# Nanobody edits against a tetratricopeptide repeat protein

The target was a tetratricopeptide repeat protein from Bacteroidota.

Target sequence: MHTNFLTIMNQDRIQQLLQFVQEEPGEPFNVYALGMEYLAENPAQAQHYFERLLTDHPQYLPTYYHAAQLYVDLGNRPKAAELYDFGLMLAKQQGDQKTFDELNRAYRNFKDDEEEL

Starting nanobody, numbered sequentially rather than by an antibody scheme: EVQLLESGGGEVQPGGSLRLSCAASGFTFSSSLMSWYRQAPGKQREWVSTISFSGLITYAESVKGRFTISRDNAKNTLYLQMSSLRAEDTAVYYCAKTWSYRDPEDEDNVDYWGQGTLVTVKP

Computed backbone of the complex, before any changes:
């Protein structure tokens, strides 16, 4: 894997976020941001941070869309379906209609893709 | 054929503990959403707790902090550890395979029911 200027800047951000997680271990945003930084280039590491969020902060709604998409990409469709379903319940409980609509659209697309295969 | 066989019910003093087990067969337990329900005499069946195959958990407010749901996917077994038991916890407890976290009290959410195990909390 080669490094370019964008990858170097992302690595600096990753080090910053790692420090923030150490300083504020109860803050889910920093863990979520780490998962997002790894998502494109290191999905195993992104999975690690999203799983930490699911364990330590299951009520942190932003996790569910990206974690579900990651499990689709990893070929674990049963887990992706579970994450969409839990996220939809959570968005409804929190009154977040915008997130609910986004998750519902993603879940519908997920089901349509399964039927085409 | 789907089977859900509960065990571990019995009589217990107030403040006591019990562990319920549910042996599952006839479906892919390791990819299924599993729930506990209970029905007290003369009352409607109510949802207690749900756990996914990956360990995402929800509880009814009446049991939070006292009950712990868990699962062993290698043994196809669902568990409910009950502690700090009260008279109002007296009920038949049902293992269930459910398909969604949403609307857990909706009977259409349940794919399969177990036969139930009785828990009696005595005064």
């Amino acid at each position: 894997m080669h490094t370019n200027f964008l990858t170097i800047m992302n690595q600096d951000r990753i080090q910053q976020l790692l420090q923030f997680v150490q300083e504020e271990p109860g803050e889910p945003f920093n863990v979520y941001a780490l998962g997002m930084e790894y998502l494109a280039e290191n999905p195993a590491q992104a999975q690690h941070y999203f799983e930490r969020l699911l364990t330590d902060h299951p009520q942190y709604l932003p996790t569910y869309y990206h974690a579900a998409q990651l499990y689709v990409d990893l070929g674990n469709r049963p887990k992706a379906a579970e994450l969409y379903d839990f996220g939809l319940m959570l968005a409804k409980q929190q009154g977040d209609q915008k997130t609910f609509d986004e998750l519902n659209r993603a879940y519908r697309n997920f089901k349509d893709d399964e039927e085409e295969l | 054929e789907v089977q859900l066989l509960e065990s571990g019910g019995g009589e217990v003093q107030p403040g006591g503990s019990l562990r319920l087990s549910c042996a599952a067969s006839g479906f892919t337990f390791s990819s299924s959403l599993m729930s506990w329900y209970r029905q007290a005499p003369g009352k409607q069946r109510e949802w207690v707790s749900t756990i996914s195959f990956s360990g995402l958990i929800t509880y009814a407010e009446s049991v939070k902090g006292r009950f712990t749901i868990s699962r062993d996917n290698a043994k196809n077994t669902l568990y409910l550890q009950m502690s700090s038991l009260r008279a109002e916890d007296t009920a038949v407890y049902y293992c269930a395979k459910t398909w969604s976290y949403r609307d857990p009290e909706d009977e259409d959410n349940v794919d399969y029911w177990g036969q139930g195990t009785l828990v009696t909390v005595k005064p």

All structures and effects on binding were computed with a model, not measured.

## S100Y

The first mutant replaced Ser100, in the binder's CDR3 loop, with a bulky tyrosine. The starting design had no reliable pose on the target, so the serine's contacts were unknown. The edit was predicted to impair binding. The mutant could not be placed reliably either, and the starting design remained the parent, the best design so far.

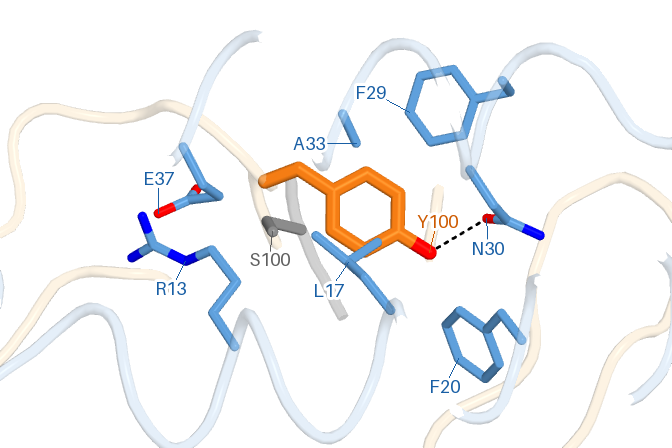
S100Y, with the parent overlaid on the mutant's pose, showing the old side chain in gray, the new one in orange and target residues, including Phe20, Phe29 and Glu37, in blue. The close-ups each come from a single predicted structure, whose polar contacts are dashed; only those that persist from model to model count as bonds in the text.

## Y101P

Next door in CDR3, Tyr101, also without known partners, became proline. This was expected to reduce affinity. Proline removes the aromatic ring and restricts the backbone, but with no trustworthy pose, neither effect could be blamed.

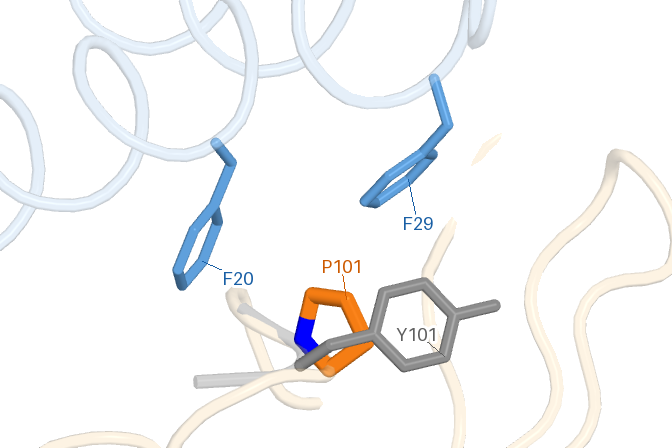
Y101P, with the parent overlaid on the mutant's pose, near target Phe20 and Phe29.

## S52A

In the binder's CDR2, Ser52, whose contacts were undefined, lost its hydroxyl. The model predicted impaired binding. A lost hydrogen bond was conceivable, though the uncertain structure could not show one.

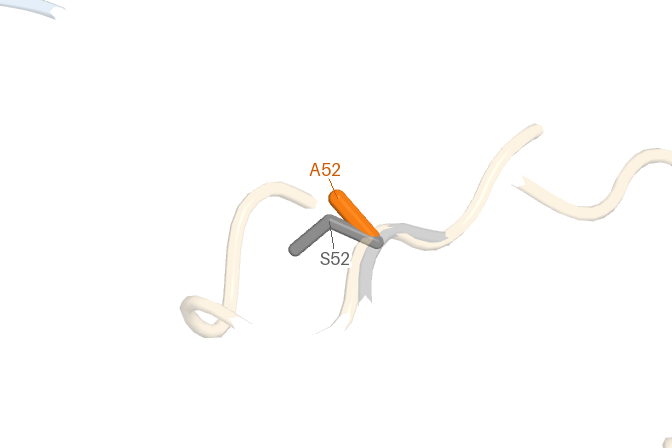
S52A, with the parent overlaid on the mutant's pose and no target residue close enough to draw.

## F53Y

This edit added a hydroxyl to Phe53 in CDR2, a ring with no established partner. Affinity was expected to fall. The mutant's placement was also unresolved, leaving the result unexplained.

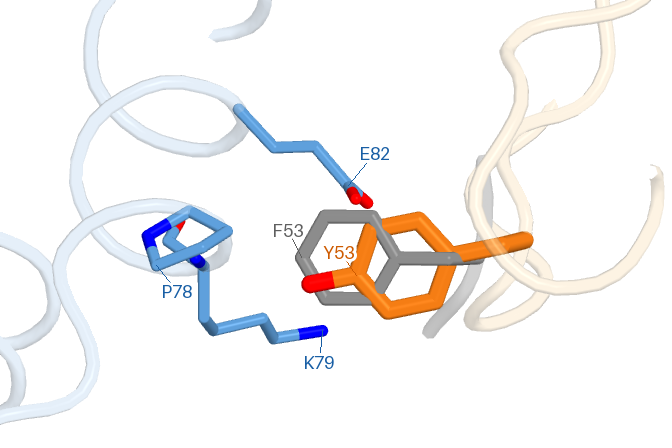
F53Y beside target Pro78, Lys79 and Glu82.

## L56V

Leu56 in CDR2, with no assignable contacts, was shortened to valine. The change was predicted to impair binding. No dependable pose emerged, but valine's shorter reach or its branch next to the backbone may have mattered.

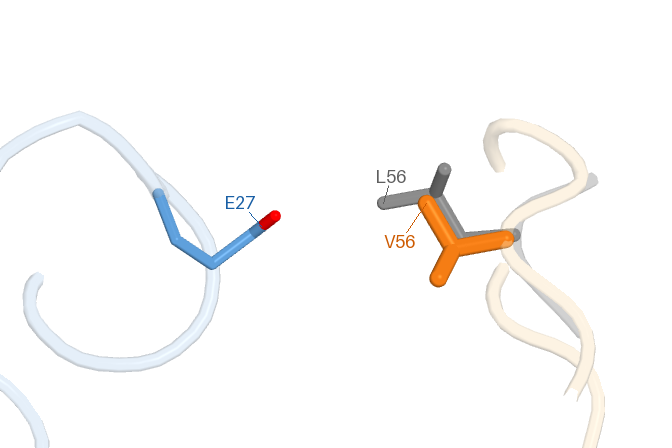
L56V, with the parent overlaid on the mutant's pose, near target Glu27.

## T58W

Tryptophan, the largest side chain, replaced Thr58 in CDR2, whose target neighbours were unknown. Reduced affinity was the expected result. Without a settled pose, there was no telling whether bulk was the cause.

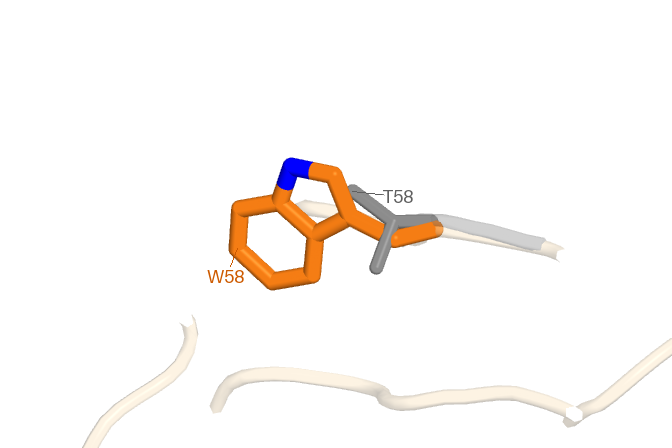
T58W, with the parent overlaid on the mutant's pose and no target residue within drawing distance.

## Y101R

The binder's Tyr101, still without defined contacts, was exchanged for a flexible, positively charged arginine. Binding was predicted to be impaired, and the pose stayed uncertain. Together with the proline mutant, this suggested some value in an aromatic ring here.

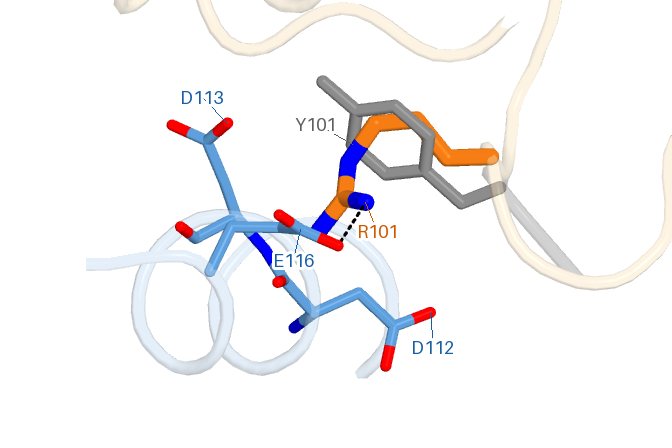
Y101R, with the parent overlaid on the mutant's pose, near target Asp112, Asp113 and Glu116.

## L56T

Threonine, shaped like valine but polar, took the place of the binder's Leu56, whose partners remained unknown. The edit was expected to reduce affinity. No contacts could be trusted, although both replacements so far had been short and branched at the beta carbon.

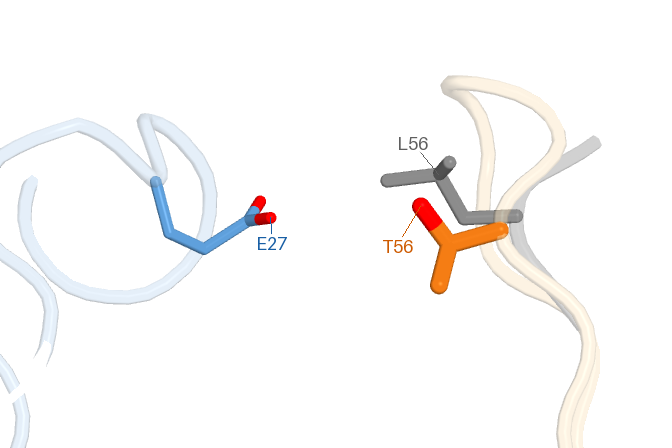
L56T, with the parent overlaid on the mutant's pose, near target Glu27.

## L33R

In CDR1, hydrophobic Leu33, which had no identifiable target contact, became arginine. The prediction was for impaired binding, with no reliable structure to explain it. The starting design was still the parent.

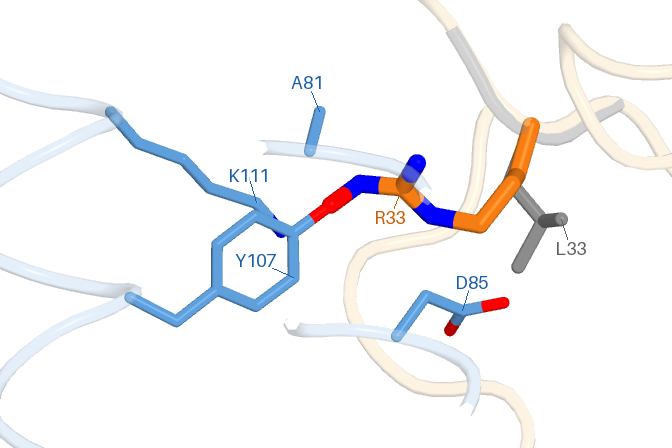
L33R, with the parent overlaid on the mutant's pose, among target Ala81, Asp85, Tyr107 and Lys111.

## R102L

Arg102 in CDR3, likewise without known contacts, became leucine. This edit was predicted to improve binding greatly. The nanobody now took a well-defined pose, with its Leu102 resting against Leu88 and Met89 on a target helix. That hydrophobic patch probably suited a compact, nonpolar side chain better than a long, charged one, which is costly to remove from water. R102L was carried forward.

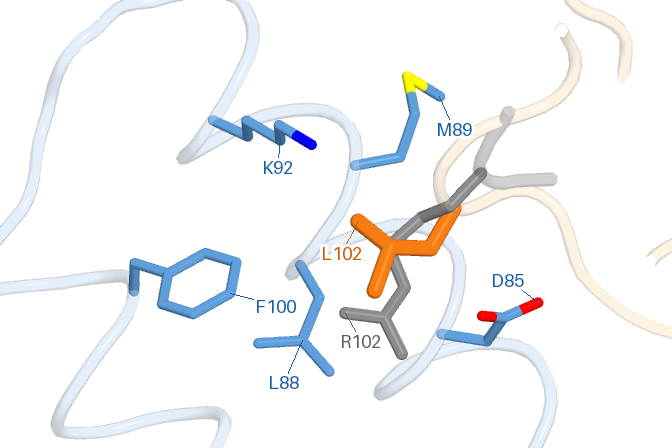
R102L among target Asp85, Leu88, Met89, Lys92 and Phe100.

## F53R

In the new parent, the binder's Phe53 lay against target Pro78 and Glu82. Replacing it with arginine was expected to leave affinity about the same. Arg53 only grazed target Pro78, Lys79 and Glu82, forming no salt bridge with the glutamate. Since the ring could go at so little cost, its packing probably contributed little. The parent kept Phe53.

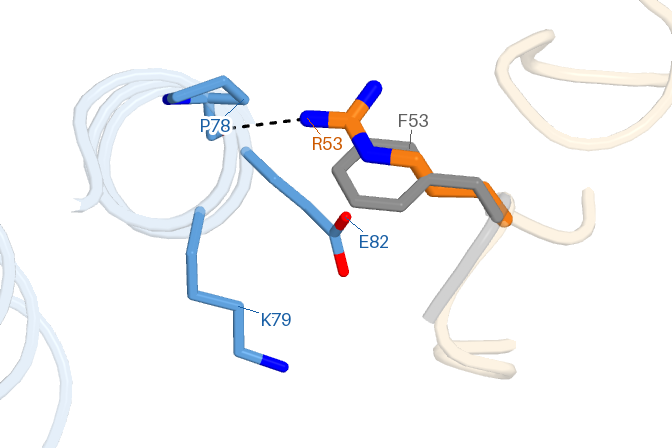
F53R beside target Pro78, Lys79 and Glu82.

## L102Y

Tyrosine replaced the binder's Leu102, which had touched target Leu88 and Met89. Binding was predicted to be severely impaired, and the model could no longer place the nanobody with confidence. A rigid ring with a polar tip may have fitted the patch poorly, so leucine stayed.

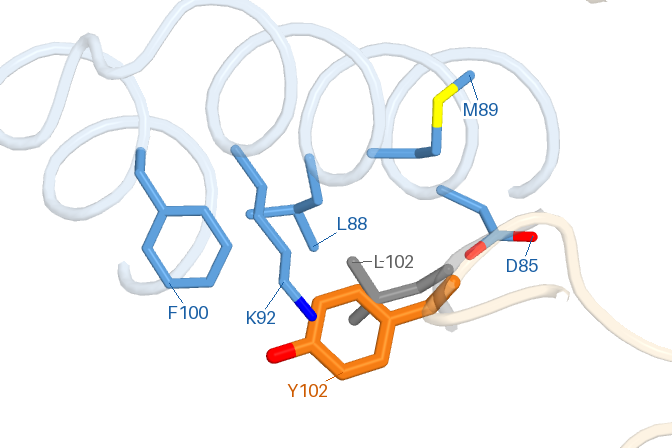
L102Y among target Asp85, Leu88, Met89, Lys92 and Phe100.

## S52R

The binder's Ser52, which sat against target Glu82 and hydrogen-bonded to it, was changed to arginine. A large reduction in affinity was expected, and the defined pose was lost. Although arginine can pair with glutamate, it probably lacked room where a serine already reached its partner. The earlier alanine result was consistent with a need for the hydroxyl as well as small size.

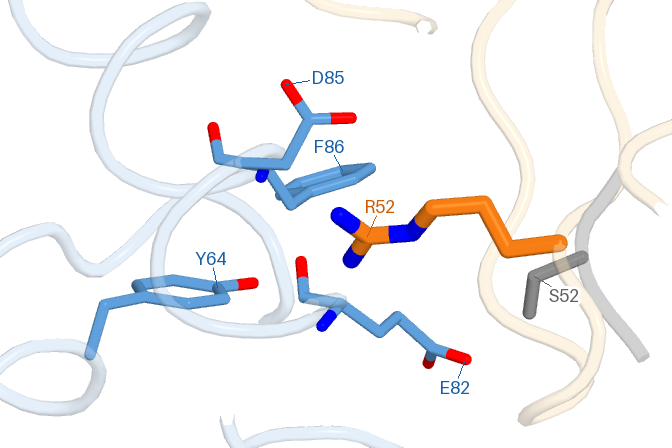
S52R, with the mutant overlaid on the parent's pose, near target Tyr64, Glu82, Asp85 and Phe86.

## F53P

Proline was substituted for the binder's Phe53, the ring contacting target Pro78 and Glu82. The edit was expected to enhance affinity. Pro53 merely brushed target Glu82, while elsewhere in CDR2, Thr58 gained a contact with target Phe86.

The benefit therefore seemed indirect. Proline may have held the loop in a suitable shape, a restraint that phenylalanine, tyrosine and arginine could not supply. The parent now carried F53P and R102L.

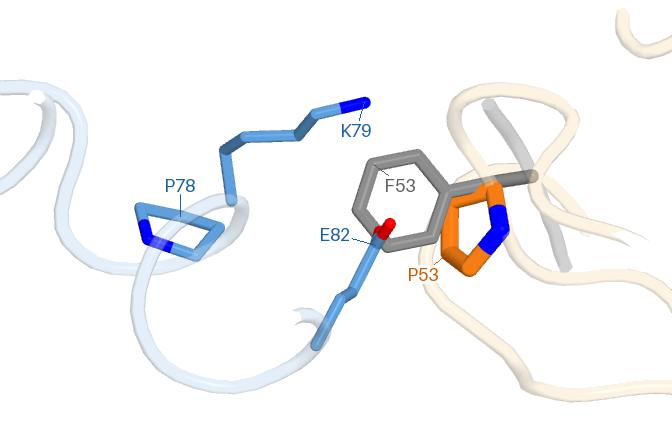
F53P beside target Pro78, Lys79 and Glu82.

## L56I

The binder's Leu56, which leaned on target Phe86, was swapped for its isomer isoleucine. This was predicted to impair binding. Ile56 touched target Leu83 as well as Phe86, and the binder's Ser54 gained a backbone hydrogen bond to target Glu82, so the contacts did not explain the result. Like valine and threonine, however, isoleucine branches at the beta carbon, which this position may have tolerated poorly. Leu56 was retained.

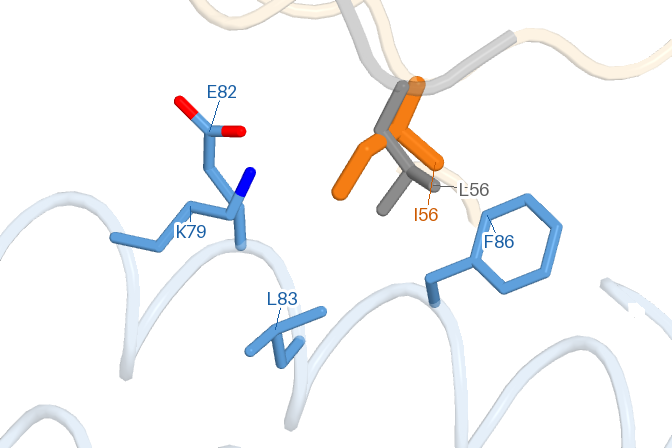
L56I among target Lys79, Glu82, Leu83 and Phe86.

## S54R

Ser54 in CDR2 hydrogen-bonded to target Lys79 and Glu82 and nestled against the lysine. Putting arginine there was expected to reduce affinity sharply. The mutant had no dependable pose and was set aside. A serine hydroxyl can both donate and accept hydrogen bonds, which suits oppositely charged neighbours, whereas arginine probably crowded them and repelled the lysine.

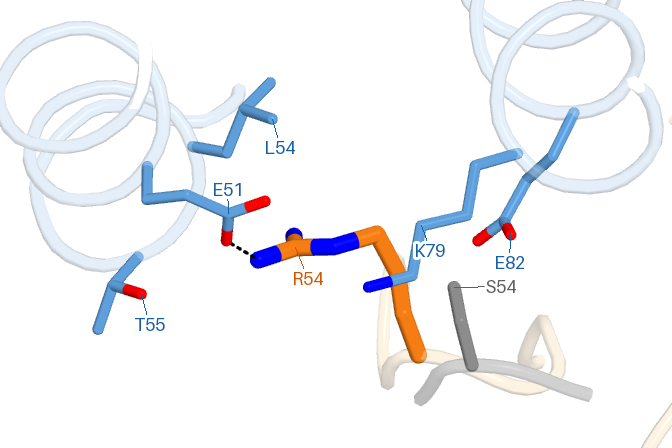
S54R near target Glu51, Leu54, Thr55, Lys79 and Glu82.

## Y101F

This edit removed the hydroxyl from the binder's Tyr101, which packed against target Asp85, Phe86 and Met89 and made a backbone hydrogen bond to Asp85. A large improvement in binding was predicted. Phe101 kept all of those contacts. Elsewhere, the binder's Ser54 gained a backbone hydrogen bond to target Glu82, and its Thr58 lost touch with target Phe86.

These shifts did not clearly account for so large an effect. One possibility was that the hydroxyl had been partly buried without a hydrogen-bonding partner, a cost that phenylalanine avoids. Y101F joined F53P and R102L in the parent.

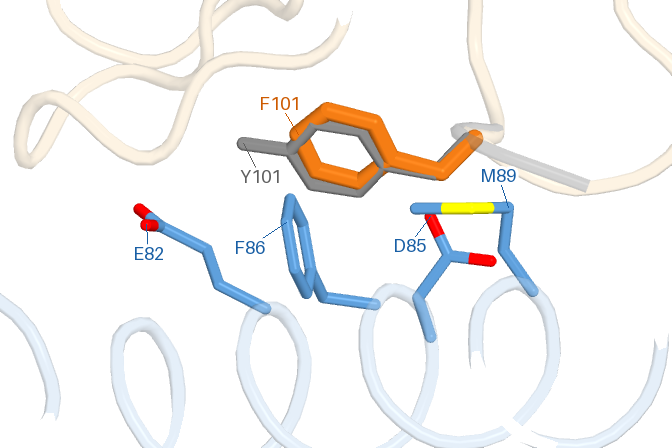
Y101F among target Glu82, Asp85, Phe86 and Met89.

## L102W

The binder's Leu102, by now in contact with target Met89, Lys92 and Phe100, was enlarged to tryptophan. Affinity was expected to drop steeply. The nanobody adopted a different pose, with Trp102 against target Phe29, Tyr32, Ala33 and Met36 and hydrogen-bonded to target Glu37. These contacts belonged to another surface and added nothing to the original site. As with tyrosine, the ring was probably too large for the space that leucine filled, and the parent was unchanged.

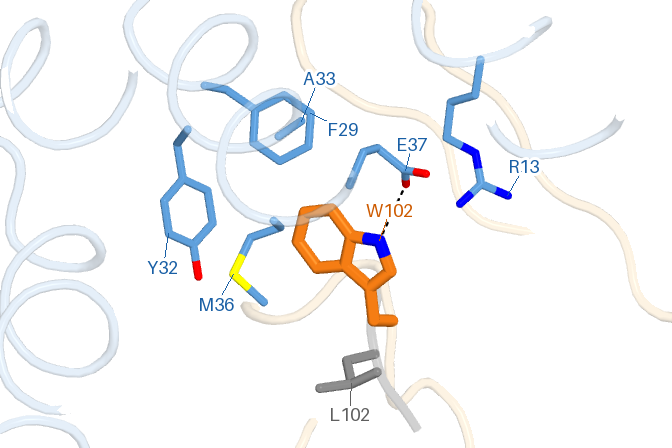
L102W, with the parent overlaid on the mutant's pose, near target Phe29, Tyr32, Ala33, Met36 and Glu37.

## F101W

Tryptophan replaced the binder's Phe101, which lay on target Asp85, Phe86 and Met89 with a backbone hydrogen bond to Asp85. The edit was predicted to impair binding greatly, and no reliable pose remained. The site apparently favored a plain, single aromatic ring over a larger or more polar one, so Phe101 was kept.

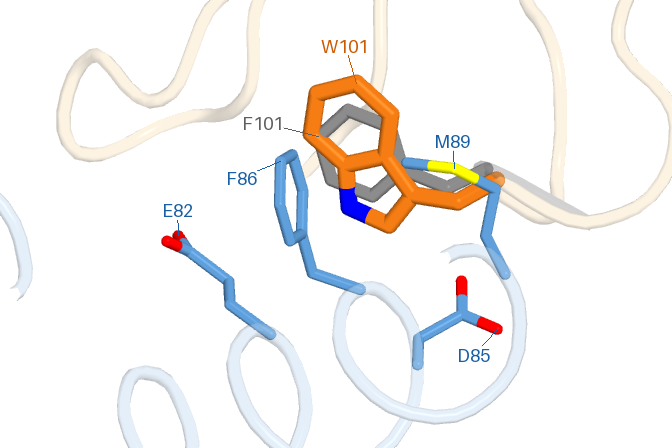
F101W among target Glu82, Asp85, Phe86 and Met89.

## The design with F53P, Y101F and R102L

The best design overall combined F53P, Y101F and R102L. It was predicted to bind far better than the starting nanobody, through a confidently modelled interface.

Final sequence: EVQLLESGGGEVQPGGSLRLSCAASGFTFSSSLMSWYRQAPGKQREWVSTISPSGLITYAESVKGRFTISRDNAKNTLYLQMSSLRAEDTAVYYCAKTWSFLDPEDEDNVDYWGQGTLVTVKP

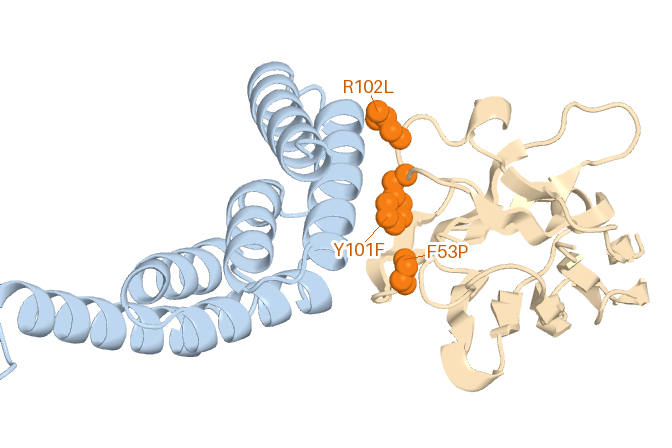
The whole final complex, with the target in pale blue, the binder in pale orange and the side chains from F53P, Y101F and R102L as orange spheres.

## What this target wants from a binder

The predictions favored CDR2 and CDR3 lying along the target's helical surface from Lys79 to Lys92. At the polar end, they favored small hydrogen-bonding side chains: binder Ser52 bonded to target Glu82, and binder Ser54 to both Lys79 and Glu82. Between the serines, Pro53 rested on that glutamate and may have shaped the loop. Binder Leu56 covered target Glu82 and Phe86, while binder Thr58 met target Met89.

In CDR3, the preference was for moderately sized hydrophobic side chains, with Phe101 on target Asp85, Phe86 and Met89, and Leu102 on target Met89, Lys92 and Phe100. Polar contacts framed this pair. Binder Ser100 and a backbone contact at Phe101 supplied hydrogen bonds to target Asp85, and binder Asp103, which was never varied, formed a salt bridge with target Lys92.

The predictions argued against arginine at binder positions 52, 54 and 102, tyrosine or tryptophan at 101 and 102, and beta-branched residues at 56. They also disfavored S100Y, T58W, L33R and the other edits tested before a pose was defined, though without structural support. Overall, they favored side chains matched in size and polarity to their patch of the target over those that simply added bulk or contacts.